# Minibinder mutations against an Actinomycetes winged helix protein

The target is a winged helix DNA-binding domain-containing protein from Actinomycetes, possibly a single domain of it. Its site is helical, with leucine and methionine side chains lying among charged and polar residues.

Target sequence: MVDEQVRADRVSEQHPTTGLDDVVHQRHRLGILTIAAEAERVEFGYLRSTLDLTAGNLSRHITVLEESGLVQVDKGYDGRRPKTWVRITGVGRTALTNEMAALRALLTRHEESPAG

Starting 80-residue minibinder: GKSLEELKEEFKELSKRADELLERMPAAGIKVETYQFNLYMMLLDILYALKARDKEAVERIISSFKSRARRMEKEIKAAS

At the start, binder helix 1 meets the target's C-terminal stretch from Leu107 onward. Helix 2 contacts two target segments, Arg27 to Glu38 and Met100 to His110.

All structures and binding outcomes here are computed, not measured. Each trial mutates the baseline, meaning the best design so far, and is compared with it.

## Trial 1: D19W, M41W, L43W

With D19W, M41W and L43W, the design is far less likely to bind, by the model. In the baseline, binder Asp19 grazes target Arg104, Met41 lies against target Arg27 and Leu30, and Leu43 meets target Leu107. Three tryptophans may crowd these surfaces, but the variant cannot be placed reliably.

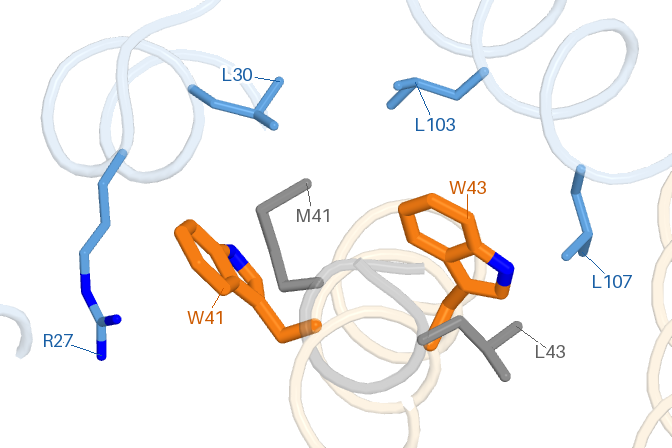
M41W and L43W near target Arg27, Leu30 and Leu107, with old side chains gray, new ones orange and target residues blue. Here and below, any dashes link polar atoms that lie close in one sampled model; the text follows the consensus of the predictions, so the two can differ.

## Trial 2: K12V

K12V is expected to hurt badly. Lys12, on binder helix 1, rests against target Glu111 and hydrogen-bonds to the backbone of target Ser113. The variant's position is uncertain, but valine lacks both the reach and the amino group that probably support those contacts.

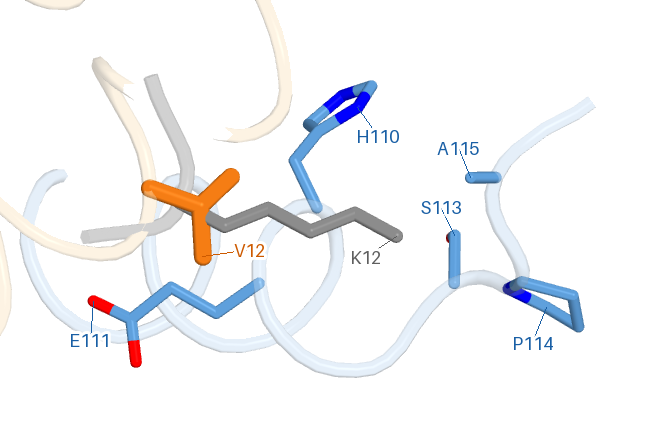
K12V, overlaid on the earlier pose, near target Glu111 and Ser113.

## Trial 3: L43W

The predicted effect of L43W alone is strongly negative. Leu43, on binder helix 2, makes a hydrophobic contact with target Leu107, and no dependable complex emerges with tryptophan. The larger, rigid ring may not fit there.

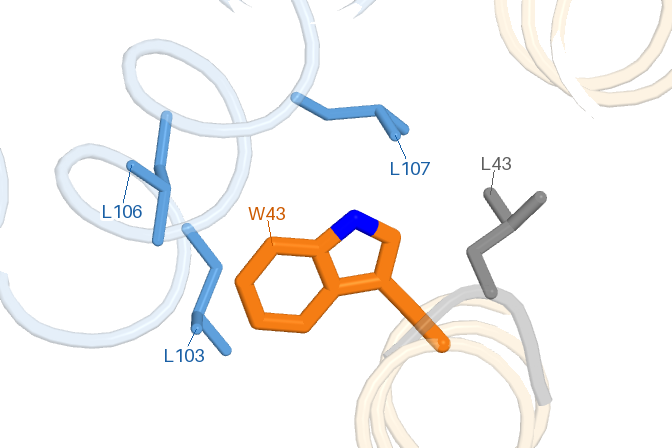
L43W with target Leu103, Leu106 and Leu107.

## Trial 4: K16V

K16V comes out behind in the prediction. Lys16, on binder helix 1, only brushes target Glu111, and the variant has no settled placement, so contacts explain little. Valine's poor helix propensity or the lost positive charge could matter.

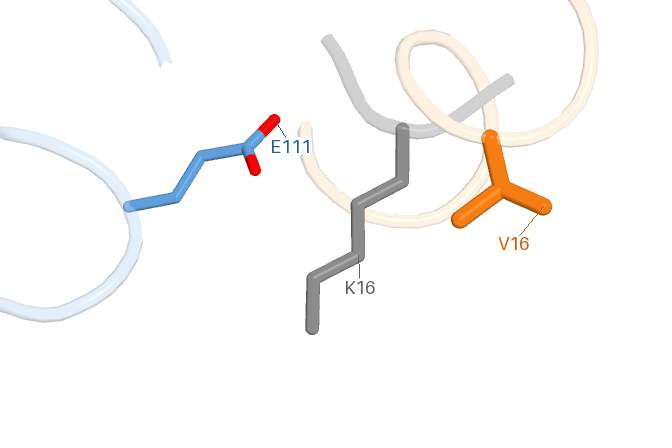
K16V beside target Glu111.

## Trial 5: E33R, L43R, L44Y

With E33R, L43R and L44Y on helix 2, the modelled interaction gets much weaker. Binder Glu33 skims target Thr34, while binder Leu44 lightly meets target Leu103, Leu106 and Leu107. The new contacts are unresolved. Replacing binder Leu43 with a charge beside this leucine patch is a plausible cost, though not an isolated one.

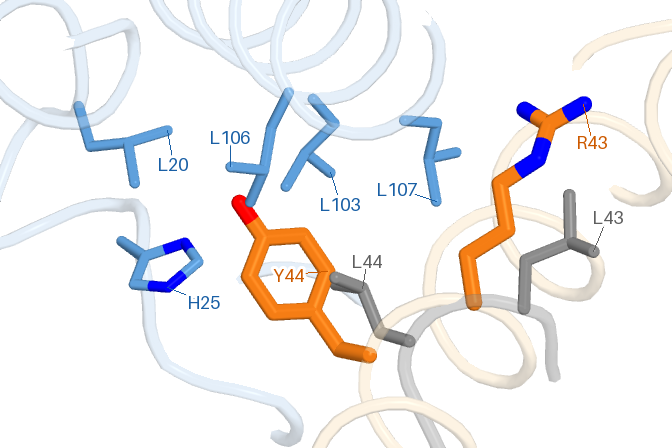
L44Y and L43R, overlaid on the earlier pose, near target Leu103, Leu106 and Leu107.

## Trial 6: E9W, Q36L, Y40K, K51L

Together, E9W, Q36L, Y40K and K51L fall far behind in the prediction. Binder Glu9 contacts target Ala115, Gln36 contacts target Met100, and Lys51 has no lasting partner. Binder Tyr40 covers target Met100, Arg104 and Leu107 and hydrogen-bonds to the arginine. Losing that ring may matter, but the variant has no reliable placement and any of the mutations could contribute.

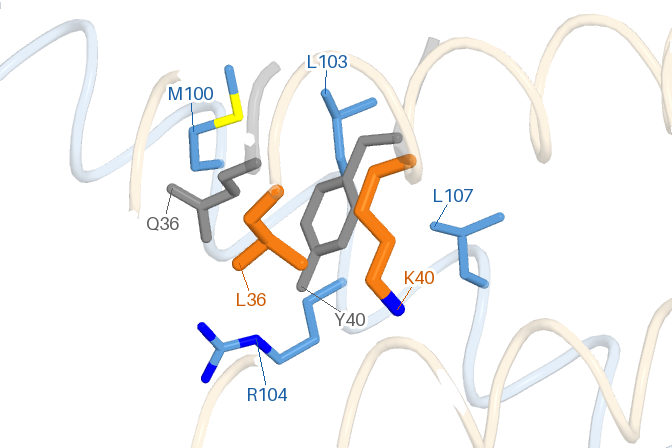
Y40K and Q36L, overlaid on the earlier pose, near target Met100, Arg104 and Leu107.

## Trial 7: F11H, T34Y, M41E

F11H, T34Y and M41E make binding much less likely, by the model. Binder Phe11 sits against target Leu107 and His110, and binder Thr34 hydrogen-bonds to target Glu38. The mutations remove that threonine and make two hydrophobic contact residues polar or charged. Either could explain why no clear complex is predicted.

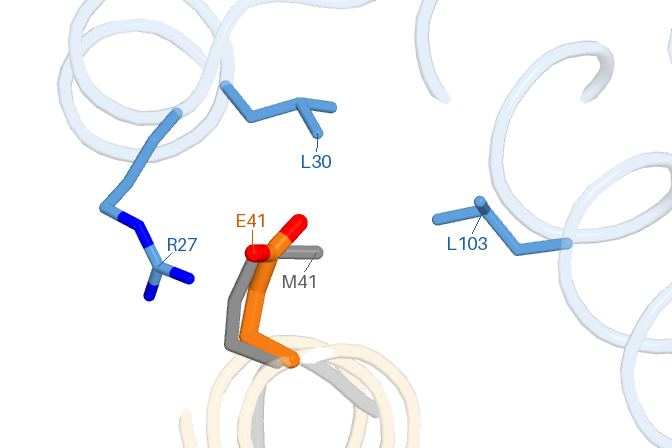
M41E, overlaid on the earlier pose, near target Arg27, Leu30 and Leu103.

## Trial 8: F37I

F37I has a large negative predicted effect. Phe37, on binder helix 2, spans target Leu30, Gly31, Thr34 and Met100. Glycine leaves room on a helix surface for a flat ring, and branched isoleucine probably fills that space poorly, although its contacts cannot be assigned.

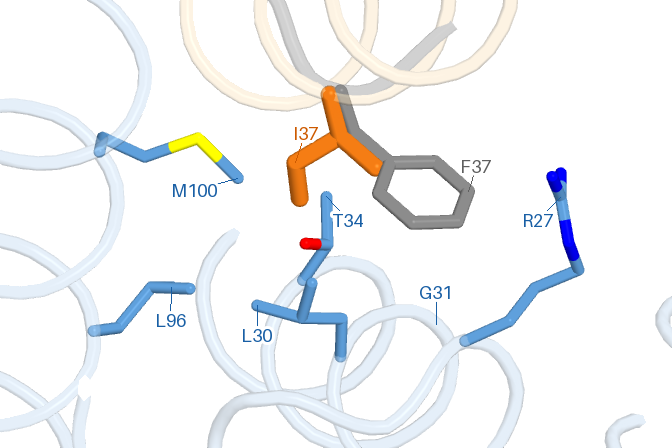
F37I, overlaid on the earlier pose, near target Leu30, Gly31, Thr34 and Met100.

## Trial 9: F11Y, T34R, Q36Y

Combining F11Y, T34R and Q36Y is expected to hurt greatly. The original residues meet target Leu107 and His110, Glu38, and Met100, respectively. Every replacement is larger, so crowding is possible, but without a trustworthy complex the cause stays open.

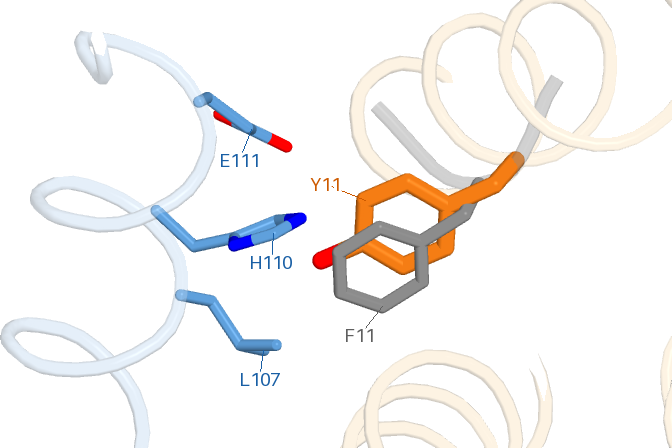
F11Y near target Leu107, His110 and Glu111.

## Trial 10: F11Y

F11Y alone comes out ahead in the prediction and replaces the starting design as the baseline. Binder Tyr11 trades phenylalanine's contacts with target Leu107 and His110 for packing and a hydrogen bond with target Glu111, whose carboxylate suits a hydroxyl donor.

The binder also shifts: its Ser15 gains a hydrogen bond to target Arg104, its Glu33 settles against target Thr34 and Ala37, and its Glu5 leaves target Ala115. The loss in trial 9 therefore appears to involve T34R, Q36Y or both.

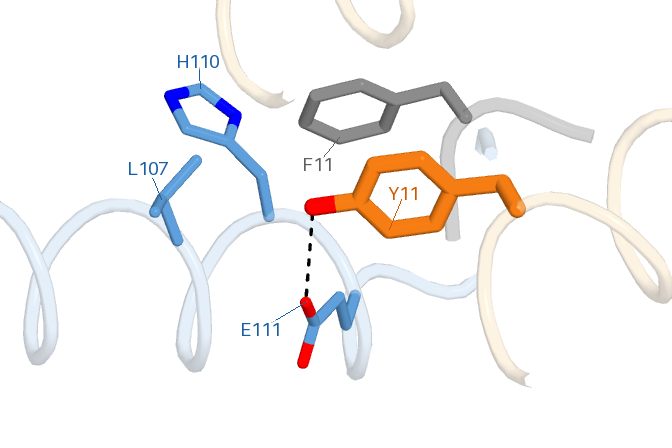
F11Y with target Leu107, His110 and Glu111.

## Trial 11: D45L

D45L makes the modelled interaction far weaker. Asp45, on binder helix 2, forms a salt bridge with target Arg27, which leucine cannot do. The variant finds no convincing position, suggesting that this charge pair helps locate the helix.

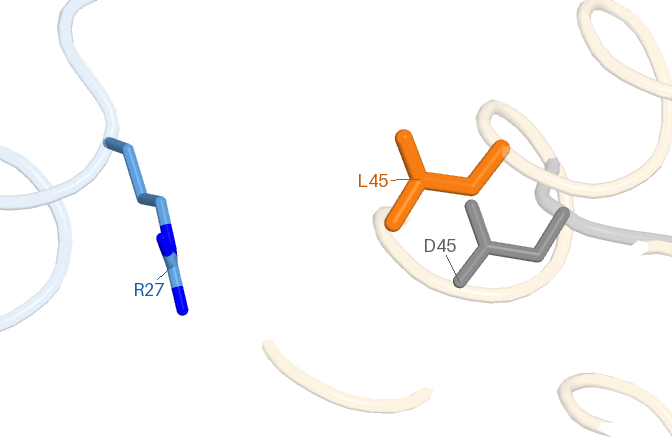
D45L beside target Arg27.

## Trial 12: S15A, K16R, E33W, F37Y

With S15A, K16R, E33W and F37Y, the design is far more likely to bind, by the model, and all four enter the baseline.

Binder Glu33 holds a negative charge close to target Glu38. Trp33 removes that likely repulsion, keeps the backbone hydrogen bond to Glu38, and extends to target Leu96, Thr97 and Met100. Binder Tyr37 retains the ring's contacts with target Leu30, Gly31 and Thr34 and adds a hydrogen bond to the backbone of target Arg27.

On binder helix 1, Ala15 gives up serine's hydrogen bonds to target Arg104 and Glu111, and Arg16 has no regular partner. As the pose moves, binder Tyr11 switches its hydrogen bond to the backbone of target Leu107, Tyr40 gains target Leu103, and Lys51 loses a hydrogen bond to target His110. The aromatic mutations offer a plausible explanation, but this trial cannot divide the credit.

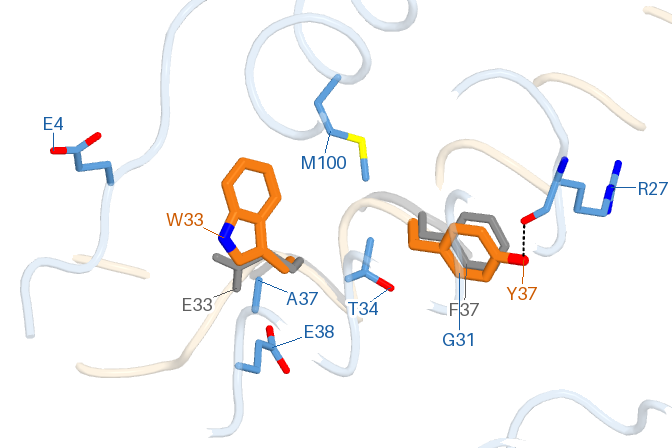
E33W and F37Y among target Arg27, Gly31, Thr34, Glu38 and Met100.

## Trial 13: Y37S

The predicted effect of Y37S is sharply negative. Binder Ser37 keeps only target Leu30, losing Gly31, Thr34 and the bond to the Arg27 backbone. Binder Tyr40 also loses target Met100, and new contacts elsewhere do not compensate. As with F37I, the ring appears important.

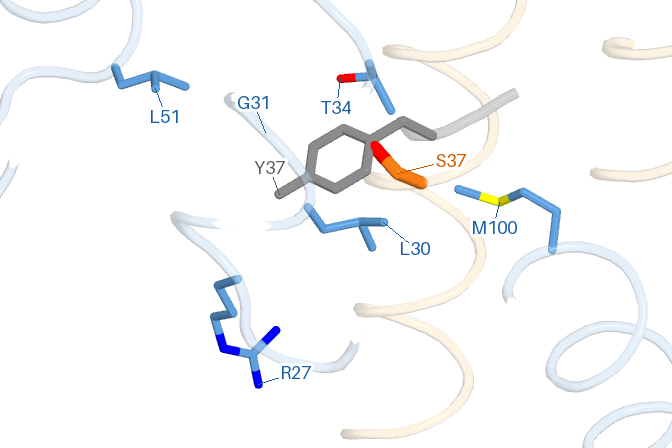
Y37S near target Arg27, Leu30, Gly31 and Thr34.

## Trial 14: W33F

W33F is expected to hurt. Binder Phe33 still meets target Thr34, Glu38 and Leu96 and picks up Ala37, but misses Thr97 and Met100. Tryptophan's larger ring system seems to bridge the two target segments better.

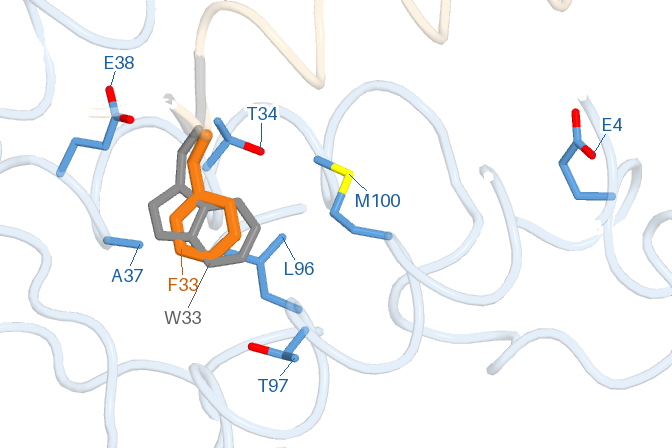
W33F with target Thr34, Glu38, Leu96, Thr97 and Met100.

## Trial 15: Y40F

Y40F comes out far behind in the prediction. Binder Tyr40 lies across target Met100, Leu103, Arg104 and Leu107, and removing just its hydroxyl leaves the complex uncertain. The contacts do not explain this, since the starting design's hydrogen bond from Tyr40 to Arg104 is not seen in this baseline.

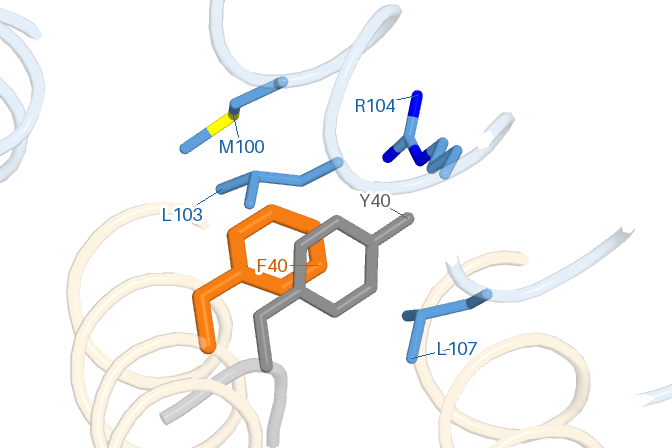
Y40F near target Met100, Leu103, Arg104 and Leu107.

## Trial 16: W33Y, T34N, L44W, D45A

Under W33Y, T34N, L44W and D45A, the modelled interaction weakens greatly. These helix 2 mutations shrink the bridging ring, alter a hydrogen-bond partner of target Glu38, add bulk by target Leu107 and remove the charge facing target Arg27. The new contacts are unclear. The result agrees with W33F and D45L without singling out a cause.

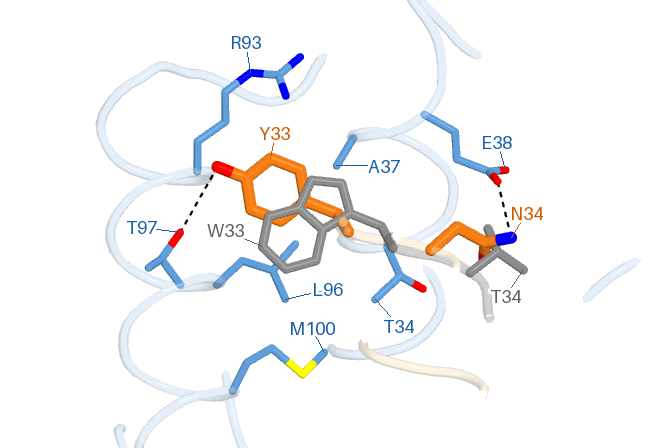
W33Y and T34N near target Thr34, Glu38, Leu96 and Met100.

## Trial 17: Y40W

Y40W leaves the design much less likely to bind, by the model. Tyrosine's fit along target Met100 to Leu107 gives way to an ill-defined complex. With Y40F, this suggests that aromatic character is not enough, and that both size and hydroxyl matter.

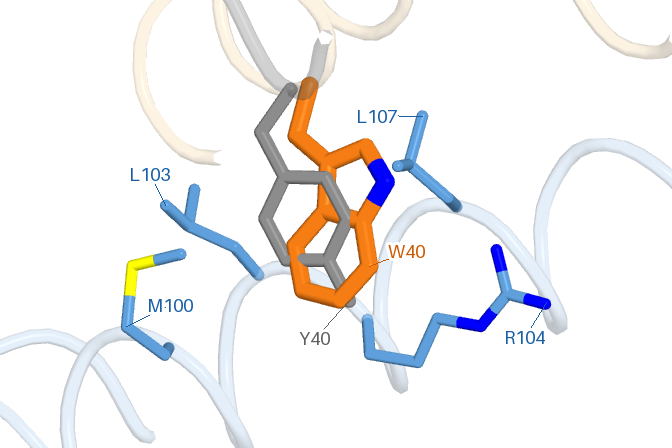
Y40W with target Met100, Leu103, Arg104 and Leu107.

## Trial 18: T34V

T34V is expected to help and joins the baseline. Binder Val34 loses threonine's side-chain hydrogen bond to target Glu38 but keeps the backbone one, and now nestles against target Thr34, Ile35 and Glu38. Valine is nearly threonine's shape, so nonpolar packing seems worth more here than the hydroxyl.

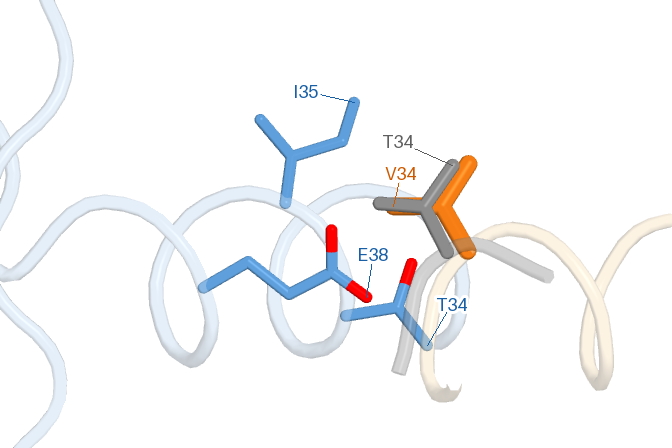
T34V beside target Thr34, Ile35 and Glu38.

## Trial 19: P26R, V32T, K51E

P26R, V32T and K51E have a positive predicted effect and are carried forward. Binder positions 26 (helix 1) and 51 (helix 2) make no persistent target contact before or after, and loop position 32 only grazes target Glu38 either way. The contacts leave the gain unexplained, though replacing proline might steady helix 1.

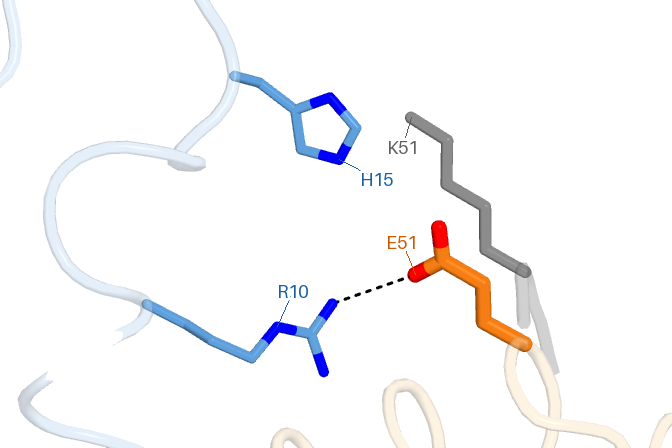
K51E with target Arg10 and His15.

## The resulting design

The best design overall carries F11Y, S15A, K16R, P26R, V32T, E33W, T34V, F37Y and K51E. It comes out far ahead of the start in the prediction, with a confidently modelled interface.

Final sequence: GKSLEELKEEYKELARRADELLERMRAAGIKTWVYQYNLYMMLLDILYALEARDKEAVERIISSFKSRARRMEKEIKAAS

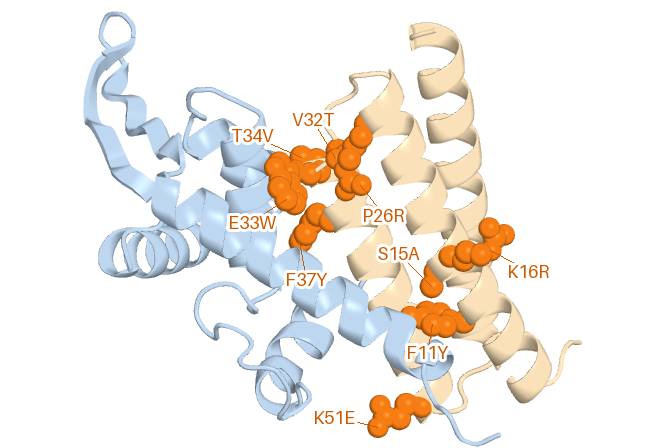
The final complex, with the target pale blue, the binder pale orange and side chains that differ from the start as orange spheres.

## What this target wants from a binder

The predictions favor an aromatic face on binder helix 2: Trp33 bridging the two target segments, Tyr37 over target Gly31, and tyrosine specifically at position 40. Around these, they favor compact, nonpolar Val34 by target Ile35, Leu43 against target Leu107, and acidic Asp45 opposite target Arg27. On helix 1, they prefer Tyr11, which can donate a hydrogen bond, and the long Lys12 beside target Glu111.

Binder Gln36, Met41 and Leu44 also line the final interface, Lys31 meets target Glu38, and Asp19 forms a salt bridge with target Arg104, but no trial isolates their roles.

The predictions argue against smaller side chains at binder positions 33 and 37, phenylalanine or tryptophan at 40, tryptophan's bulk at 43, valine at 12 or 16, and losing the charge at 45.